Engineer: The target is the multi-ubiquitin domain-containing protein from Bacteria.
Target sequence: MSAGRKIMIYVRGRKHEAQEEQISYDEVVNLGYPNGKHGPLYEYDVTWTDGPRGEEEGILKEGEETKIIEGMRFNVKFTDKS
Starting antibody Fv, HC then LC, each chain numbered sequentially from its own first residue: VH: EVQLLESGGGLVQPGGSLRLSCAASGFTFSEYAMSWVRQAPGKGLEWVSAILGIAGITYYADSVKGRFTISRDNSKNTLYLQMNSLRAEDTAVYYCAKGLPGGMYLDFWGQGTLVTVSS VL: DIVMTQSPDSLAVSLGERATINCKSSQSLLEEDDGENLLAWYQQKPGQPPKLLIYWADTRESGVPDRFSGSGSGTDFTLTISSLQAEDVAVYYCQQGLEMPSTFGQGTKVEIK

Structure prediction before any mutation:
């Protein structure tokens, strides 16, 4: 049982509680656009601020994971590739 | 084929605790949101809690926040619900449910496990 | 929380006739970035767990018969069963998919008249 671990992060300004120290691109997109469309015509640009020391800001690309820390902030922007 | 099998329900006194388990198979467990949804006898559906992805992002209904803890063990393909400080109004069938990719539309549901909170 | 309200609470429909169930949300379920309405419909037959019928307001889940259709936008949504069958006797629930915590409507019981 992974009891007691809580890492608070923000996605599109909304607070979320994580239990682990890693998050994927797909997870961040799904937090930003719950039940949103997926597929080759739909792209989401994911960036963060307030990240770990030495990586305070960054870009999270499709297929990647990144470390999360308390207070880390993700921005997700839908981009139609059509 | 997707299978979800809940266990751990039973009779418990108010103030007591129970831990529900849900054994999952037939899909890549770690990739999907998992939820607990309950249904009191003769009543409608109430979403209880969800846990999402490898980060284990958790959400709770206000009625259970602070008393219930959702968790998952991706190495065992198992979803859990720790229920503490149980109340009579927690009496329900508890369903384990799998989300569609990218969300919380629940495309597969287990058969449920009954929790009865009674003196 | 987004409140989901269904109407009617129950209805009786003759075999082969149209059944119509309404669902209203306390706020818009339209995701303006992609134009989708984030609403799902579930069927729960007696003694069974719920089954997903419709998502994105109007998209049928695999294996769901064509007589089930969803429509609506924003705050007002409809599930239609175009020709009621005996096996369609169930309680139907709408669910908002826009935000956590997710919420369901109170349910609509469909019976044969």
């Amino acid at each position: 049982m992974s009891a007691g671990r809580k890492i608070m992060i923000y996605v599109r300004g909304r607070k979320h509680e994580a239990q682990e120290e890693q998050i994927s691109y797909d997870e961040v997109v799904n937090l930003g656009y719950p039940n949103g469309k997926h597929g080759p015509l739909y792209e989401y640009d994911v960036t963060w601020t307030d990240g770990p020391r030495g990586e305070e800001e960054g870009i999270l690309k499709e297929g990647e994971e990144t470390k999360i820390i308390e207070g880390m902030r993700f921005n997700v922007k839908f981009t139609d590739k059509s | 084929e997707v299978q979800l099998l809940e266990s751990g329900g039973g009779l418990v006194q108010p103030g007591g605790s129970l831990r529900l388990s849900c054994a999952a198979s037939g899909f890549t467990f770690s990739e999907y949101a998992m939820s607990w949804v309950r249904q009191a006898p003769g009543k409608g559906l109430e979403w209880v809690s969800a846990i999402l992805g490898i980060a284990g992002i958790t959400y709770y209904a206000d009625s259970v926040k602070g008393r219930f803890t959702i968790s998952r063990d991706n190495s065992k393909n198992t979803l859990y619900l720790q229920m503490n400080s149980l109340r009579a109004e927690d009496t329900a069938v508890y369903y384990c449910a799998k989300g569609l990719p990218g969300g919380m539309y629940l495309d597969f549901w287990g058969q449920g496990t009954l929790v009865t909170v009674s003196s | 929380d987004i409140v989901m309200t269904q109407s009617p609470d129950s209805l009786a429909v003759s075999l082969g006739e149209r059944a119509t169930i309404n669902c209203k949300s306390s706020q818009s379920l339209l995701e303006e970035d992609d134009g989708e309405n984030l609403l799902a419909w579930y069927q729960q037959k007696p003694g069974q767990p719920p089954k997903l019928l419709i998502y994105w307001a109007d998209t049928r889940e695999s294996g769901v018969p064509d007589r089930f259709s969803g429509s609506g936008s924003g705050t007002d949504f409809t599930l239609t069963i175009s020709s009621l069958q005996a096996e369609d006797v169930a309680v139907y629930y709408c669910q908002q998919g826009l935000e956590m915590p997710s919420t369901f409507g109170q349910g609509t019981k469909v019976e044969i008249k």
Every structure here, and every gain, loss or lack of change, is a computational estimate and not a laboratory measurement. The first trial is HC I57->F. What does I57 do before the swap?

Analyst: I57 sits in CDR-H2, where its side chain rests against the target's H16, E17, A18 and L31. With F57 in its place, the design falls far behind in the prediction, so I57 stays. The model no longer places the residue against the target with any confidence, which leaves no new contacts to read. Phenylalanine is bulkier than isoleucine and has a flat, rigid ring, so it probably doesn't fit the space that isoleucine fills.

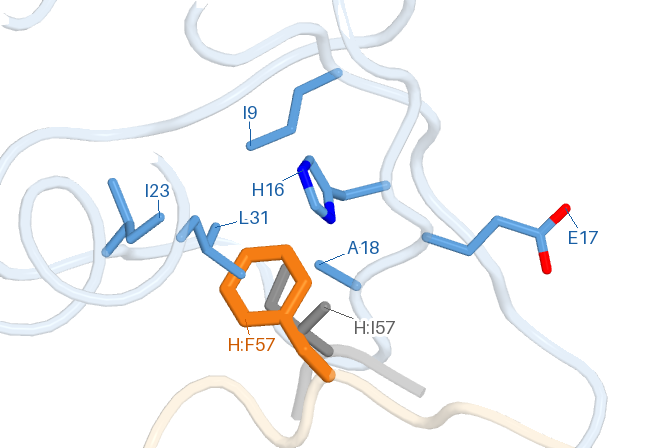
HC I57->F in close-up, with the old side chain in gray, the new one in orange and target residues including H16, E17, A18 and L31 in blue. Here and below, any dashes link polar atoms that lie close in one sampled model; the discussion ignores those that don't recur across predictions.

Engineer: The neighbouring position is next, with HC G56->L. Glycine has no side chain, so what is it contributing?

Analyst: Only its backbone, which shares H-bonds with the backbone of the target's Q19. The swap comes out ahead in the prediction, and L56 joins the working design. L56 keeps a backbone H-bond to Q19 and lays its new side chain against the target's E20. Nearby, HC L52 now meets the target's L31, and HC G53 gains a backbone H-bond to E27. There are losses too: HC I54 lets go of E65, and HC T58 gives up its contacts with E17 and Q19. The likely benefit is the extra surface that leucine offers where glycine has none.

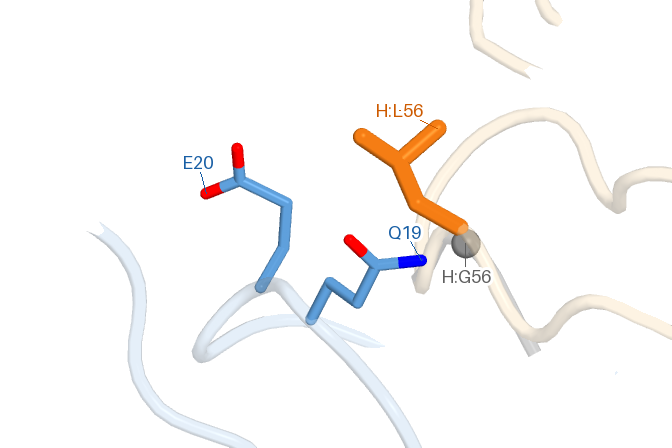
HC G56->L in close-up, beside the target's Q19 and E20.

Engineer: With L56 in place, the trial moves to HC A55->V, which adds a little bulk in the same loop. What does A55 hold on to?

Analyst: A55 is tied down by its backbone, with H-bonds to the target's Q19, E20 and E27, while its small side chain touches I23. Predicted binding is essentially unchanged, so the working design keeps alanine. V55 preserves all of those backbone H-bonds and reaches Q22 and E27 as well as I23. Around it, HC I54 picks up E65 but loses its packing against I23 and E27, and HC Y59 loses an H-bond to H16. The extra contact from valine may simply be cancelled by what its neighbours give up.

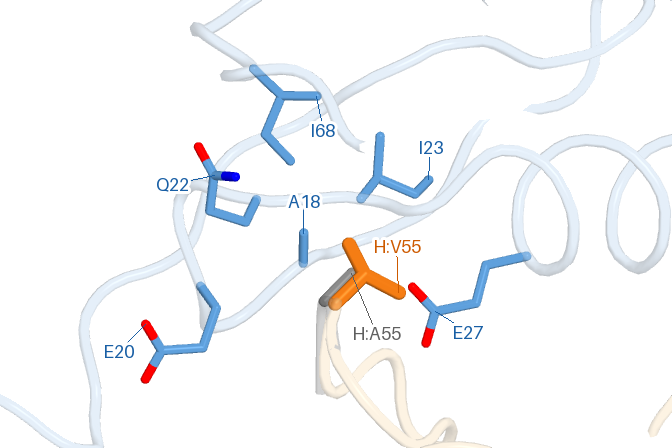
HC A55->V in close-up, with target residues including E20, Q22, I23 and E27.

Engineer: Now CDR-H3, with HC G102->S. What is at stake there?

Analyst: G102 pairs backbone to backbone with the target's N35. The modelled interaction is neither stronger nor weaker after the swap, and G102 is retained. S102 loses the H-bonds with N35 and leans on the target's H38 instead. One contact may be standing in for the other, though the model can't prove that.

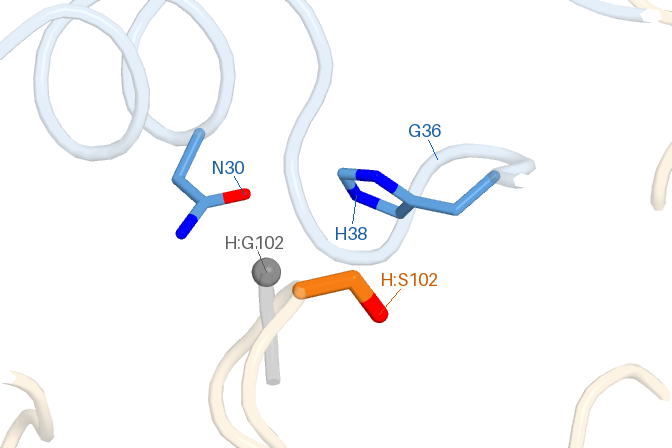
HC G102->S in close-up, near the target's N30, G36 and H38.

Engineer: What about a much larger residue at the same place, HC G102->Y? The working design still has glycine there, bonded to N35.

Analyst: This one is also expected to bind about as well as before, so glycine remains. Y102 keeps the backbone H-bonds with N35 and adds contact with H38. On paper that looks like a gain, and the contacts don't explain why none appears. Taken with the serine trial, it suggests that touching H38 from position 102 is worth little by itself.

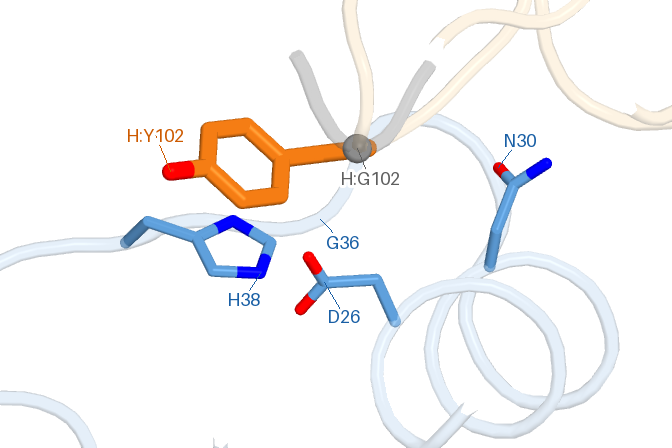
HC G102->Y in close-up, near the target's D26, N30, G36 and H38.

Engineer: Back to position 55 with HC A55->R. Alanine still has its backbone H-bonds to Q19, E20 and E27 and its contact with I23. Can a long, charged side chain sit there?

Analyst: Not according to the model. R55 is predicted to bind far worse, and the working design stands. No dependable placement emerges for the arginine, so there are no new contacts to describe. Its length and charge are probably a poor match for a spot where alanine lies close to the target's nonpolar I23.

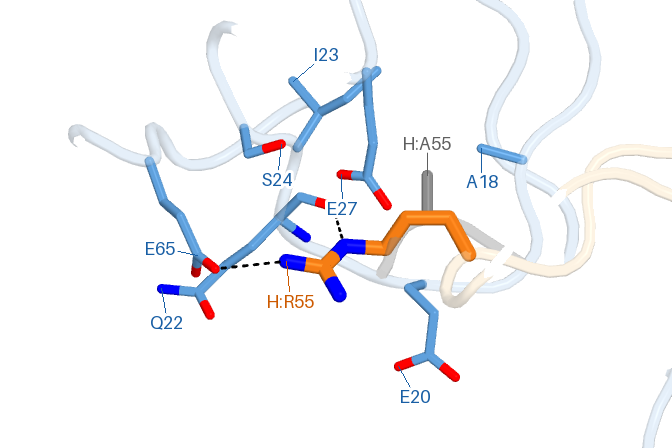
HC A55->R in close-up, with target residues including E20, I23, E27 and E65.

Engineer: Next is HC G103->E, beside the glycine tried earlier in CDR-H3. What does G103 touch?

Analyst: Very little; it only grazes the target's N30 and N35. With glutamate the design is expected to be a weaker binder, so G103 stays. That is instructive, because E103 does form a salt bridge with the target's R14 and a backbone H-bond to N35. Elsewhere, HC I54 loses its contact with I23. A charged side chain gives up favourable contact with water when it enters an interface, and the new salt bridge may not repay that cost.

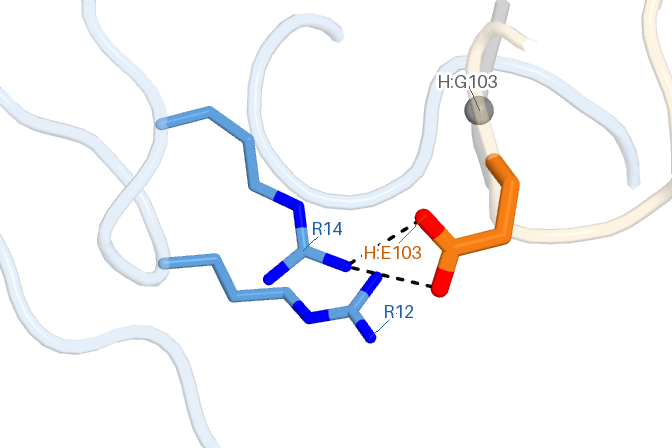
HC G103->E in close-up, with the old binder laid onto the new pose, near the target's R12 and R14.

Engineer: HC I54 keeps coming up as a neighbour. What happens when it is changed directly, with HC I54->Y?

Analyst: I54, in CDR-H2, packs against the target's Q22, I23 and E27 and makes a backbone H-bond to E27. Predicted binding is reduced by the swap, and isoleucine is kept. Y54 holds on to the backbone H-bond and to E27, but its side chain now lies against S24 and E65 instead of Q22 and I23. HC Y59 also loses its H-bond to H16. The likely cost is the lost match between two nonpolar side chains, I54 and the target's I23.

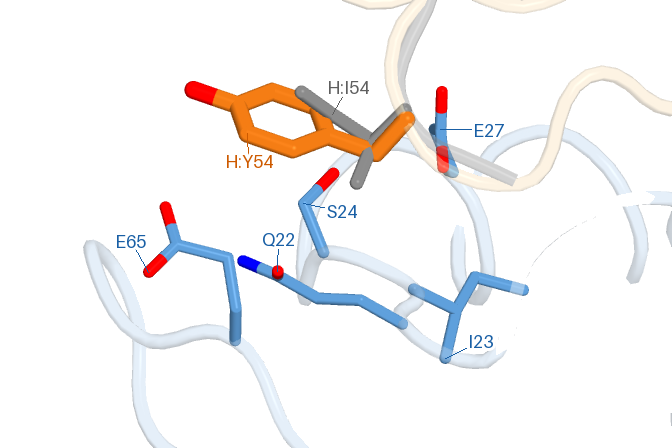
HC I54->Y in close-up, with the target's Q22, I23, S24, E27 and E65.

Engineer: Over to the light chain, with LC D33->K, which reverses the charge. What does D33 do in the working design?

Analyst: D33 is in CDR-L1. It forms a salt bridge with the target's R12, and it both H-bonds to and packs against Y33. Lysine leaves the design behind in the prediction, so D33 is not replaced. K33 still rests on the target's Y33, but the salt bridge and the H-bond are gone, and HC G102 loses its backbone H-bonds with N35. The plain inference is charge: aspartate attracts R12, while lysine would repel it.

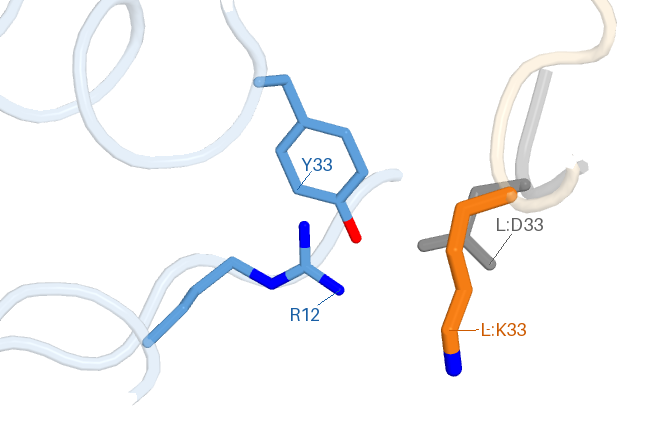
LC D33->K in close-up, near the target's R12 and Y33.

Engineer: HC position 103 comes round again, this time as HC G103->M. The glycine there still only skims N30 and N35. Does an uncharged side chain behave differently from glutamate?

Analyst: Very differently. The modelled interaction gets much stronger, and M103 is carried forward alongside L56. The methionine packs against the target's N35 and H38. HC I54 regains E65, LC W56 now reaches H38, and HC G102 exchanges its H-bonds with N35 for a backbone H-bond to H38. Against that, HC Y59 loses its H-bond to H16 and HC Y105 loses a backbone H-bond to N35. A long, flexible, uncharged side chain probably fills space that glycine leaves open, without the cost that glutamate's charge may carry.

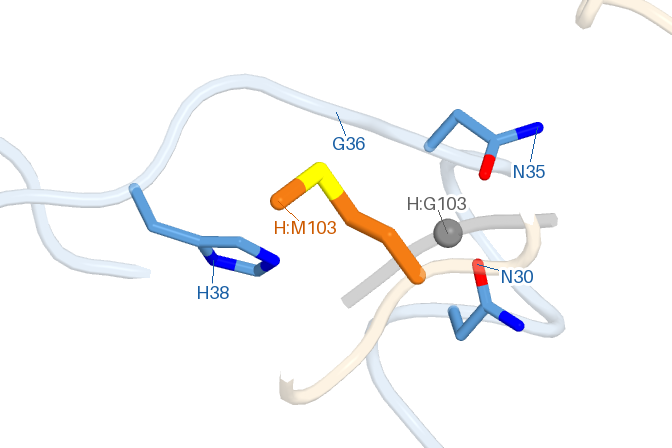
HC G103->M in close-up, with the target's N30, N35, G36 and H38.

Engineer: With L56 and M103 both in the working design, the next trial is LC E31->V. What is E31 doing?

Analyst: E31, in CDR-L1, packs against the target's Y33. The swap is predicted to bind far worse, and glutamate stays. V31 makes no lasting contact with the target, although LC D34 gains a backbone H-bond to K37. Valine is shorter and may not reach Y33. Still, losing one contact seems a thin explanation for so large a drop, and the model shows nothing that accounts for the rest.

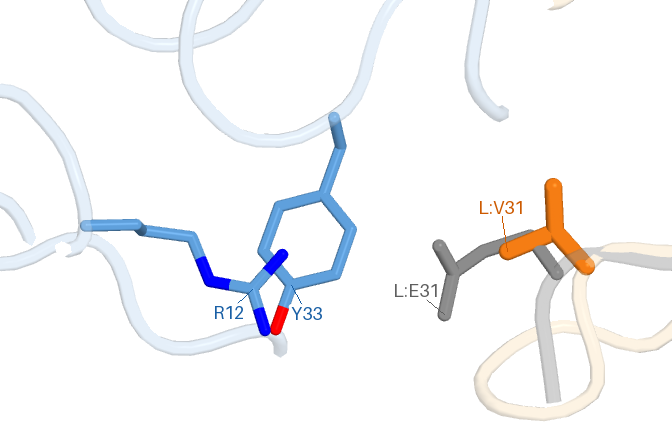
LC E31->V in close-up, near the target's R12 and Y33.

Engineer: HC position 55 again, with HC A55->P. Alanine's role there is as before: backbone H-bonds to Q19, E20 and E27, and a side chain against I23. Proline is not very large, so does it fit?

Analyst: The predicted interaction becomes much weaker, and alanine is kept. The model finds no placement for P55 that it can trust. Proline has a rigid ring and no backbone N-H, which is likely a handicap at a position that depends so heavily on backbone H-bonds.

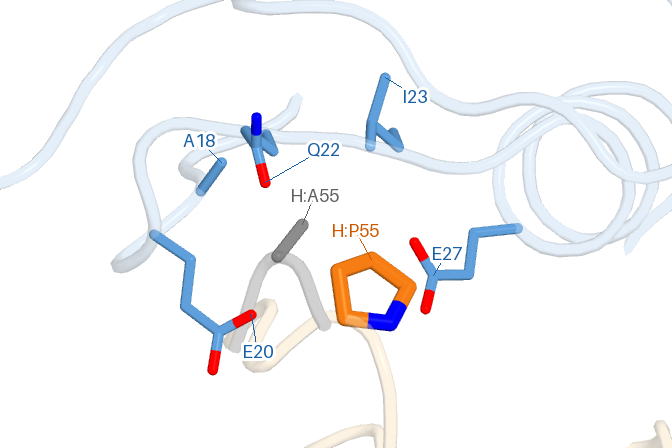
HC A55->P in close-up, with target residues including E20, Q22, I23 and E27.

Engineer: And HC A55->L? It is nonpolar, like the I23 that alanine touches, and only slightly larger than the valine tried before.

Analyst: It is nonetheless expected to be a far weaker binder, so A55 holds its place. As with arginine and proline, the residue has no reliable position in the model. Since valine is tolerated and leucine isn't, the room beside the target here probably runs out at about the size of valine.

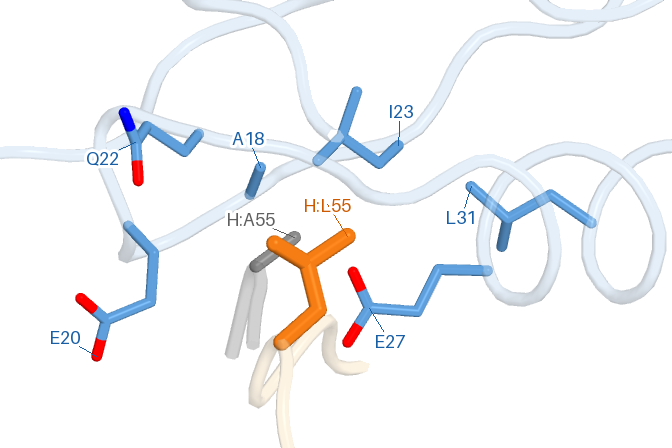
HC A55->L in close-up, with target residues including E20, I23, E27 and L31.

Engineer: Back to CDR-L1, with LC E36->A. This would remove a charge, so what is that charge doing?

Analyst: E36 packs against the target's K37 and forms a salt bridge with it. Even so, predicted binding is improved without it, and A36 joins the working design. The small alanine still touches K37, and LC L38 gains contact with N35. Perhaps the salt bridge was not repaying the cost of taking glutamate's charge out of water.

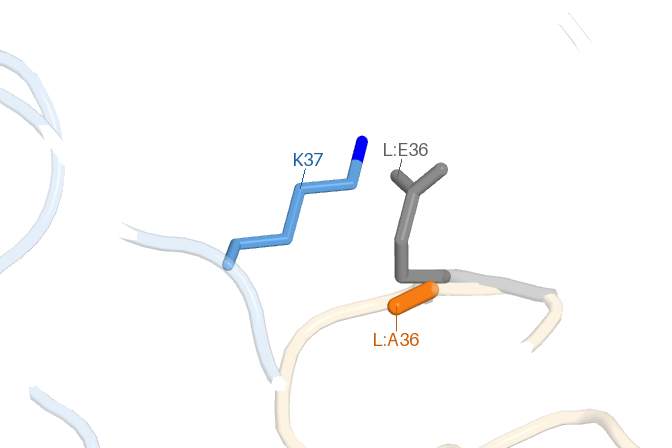
LC E36->A in close-up, beside the target's K37.

Engineer: Then LC D33->E, which keeps the charge that lysine reversed but lengthens the side chain. D33 still has its salt bridge with R12 and its H-bond to Y33, correct?

Analyst: Yes, along with packing against Y33. The prediction barely separates the two versions, so aspartate remains. E33 keeps only the packing against Y33; the salt bridge and the H-bond both disappear from the model. Those losses would suggest a penalty, and the contacts don't show why there is none. Keeping a negative charge near R12 may be what spares glutamate the loss seen with lysine.

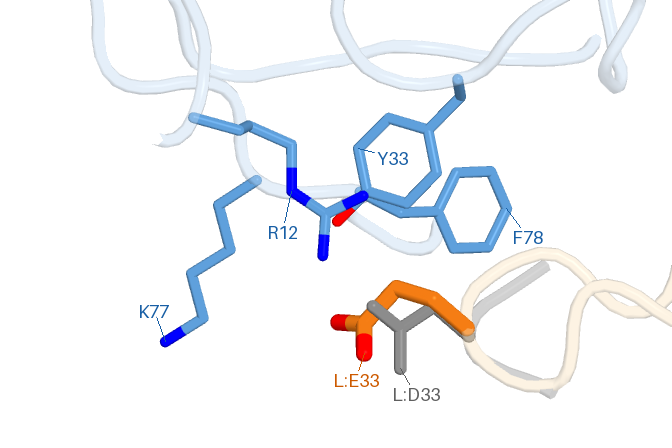
LC D33->E in close-up, with the target's R12, Y33, K77 and F78.

Engineer: HC L52 gained a contact with L31 when L56 came in. What does HC L52->R do to it?

Analyst: In the working design, L52 packs against the target's E27 and L31. Arginine is predicted to bind worse, and leucine is kept. R52 merely skims E27, N30 and L31, and no salt bridge with E27 appears. HC A55, T58 and Y59 gain H-bonds to Q22, E17 and H16, but HC L56 loses its backbone H-bond to Q19, and both HC M103 and LC W56 lose H38. A charged side chain is probably a poorer partner than leucine for the nonpolar L31.

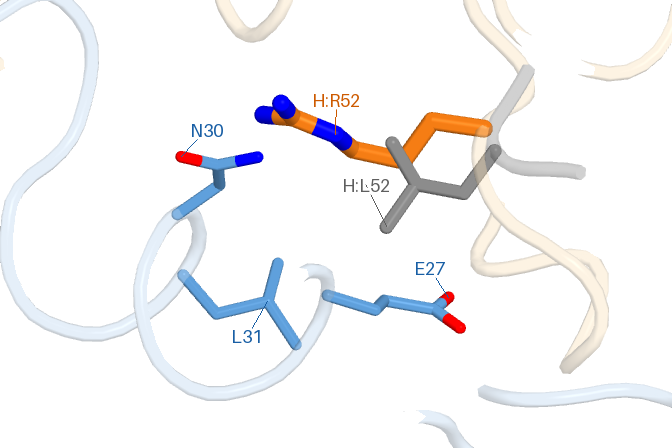
HC L52->R in close-up, near the target's E27, N30 and L31.

Engineer: Where does that leave the working design?

Analyst: The overall best carries HC G56->L, HC G103->M and LC E36->A, and it is predicted to bind far better than the starting Fv.
Final Fv, HC then LC: VH: EVQLLESGGGLVQPGGSLRLSCAASGFTFSEYAMSWVRQAPGKGLEWVSAILGIALITYYADSVKGRFTISRDNSKNTLYLQMNSLRAEDTAVYYCAKGLPGMMYLDFWGQGTLVTVSS VL: DIVMTQSPDSLAVSLGERATINCKSSQSLLEEDDGANLLAWYQQKPGQPPKLLIYWADTRESGVPDRFSGSGSGTDFTLTISSLQAEDVAVYYCQQGLEMPSTFGQGTKVEIK

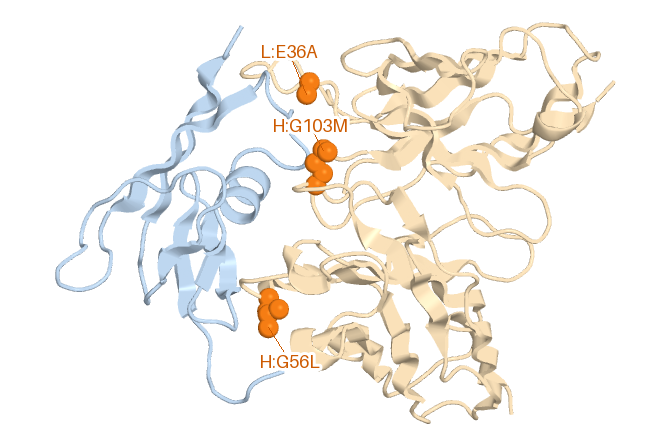
The whole final complex, with the target in pale blue, the binder in pale orange and the side chains that differ from the start as orange spheres.

Engineer: So what does this target want from a binder?

Analyst: The predictions favor a CDR-H2 that lies close along the target, with nonpolar side chains of the right shape. Leucine at HC 52 and isoleucine at HC 54 and 57 meet L31, I23 and A18; arginine at 52, tyrosine at 54 and phenylalanine at 57 all do worse. HC 55 needs a small residue that leaves its backbone free to bond with Q19, E20 and E27: alanine and valine serve equally, while leucine, arginine and proline are best avoided. At HC 56, leucine is favored over glycine, though nothing else is tried there.

In CDR-H3, HC 103 favors a long, uncharged side chain against N35 and H38. Methionine helps greatly, while glutamate hurts despite its salt bridge. HC 102 is forgiving, with glycine, serine and tyrosine much alike.

In CDR-L1, the predictions favor a negative charge at LC 33, near R12, where aspartate and glutamate do equally well and lysine does not. Glutamate at LC 31 is strongly preferred to valine, for reasons only partly clear. At LC 36, alanine beats glutamate, so a salt bridge is no guarantee of a gain. LC W56, which H-bonds to the backbone of N35 and packs against G36, K37 and H38, looks worth keeping, but no swap tests it.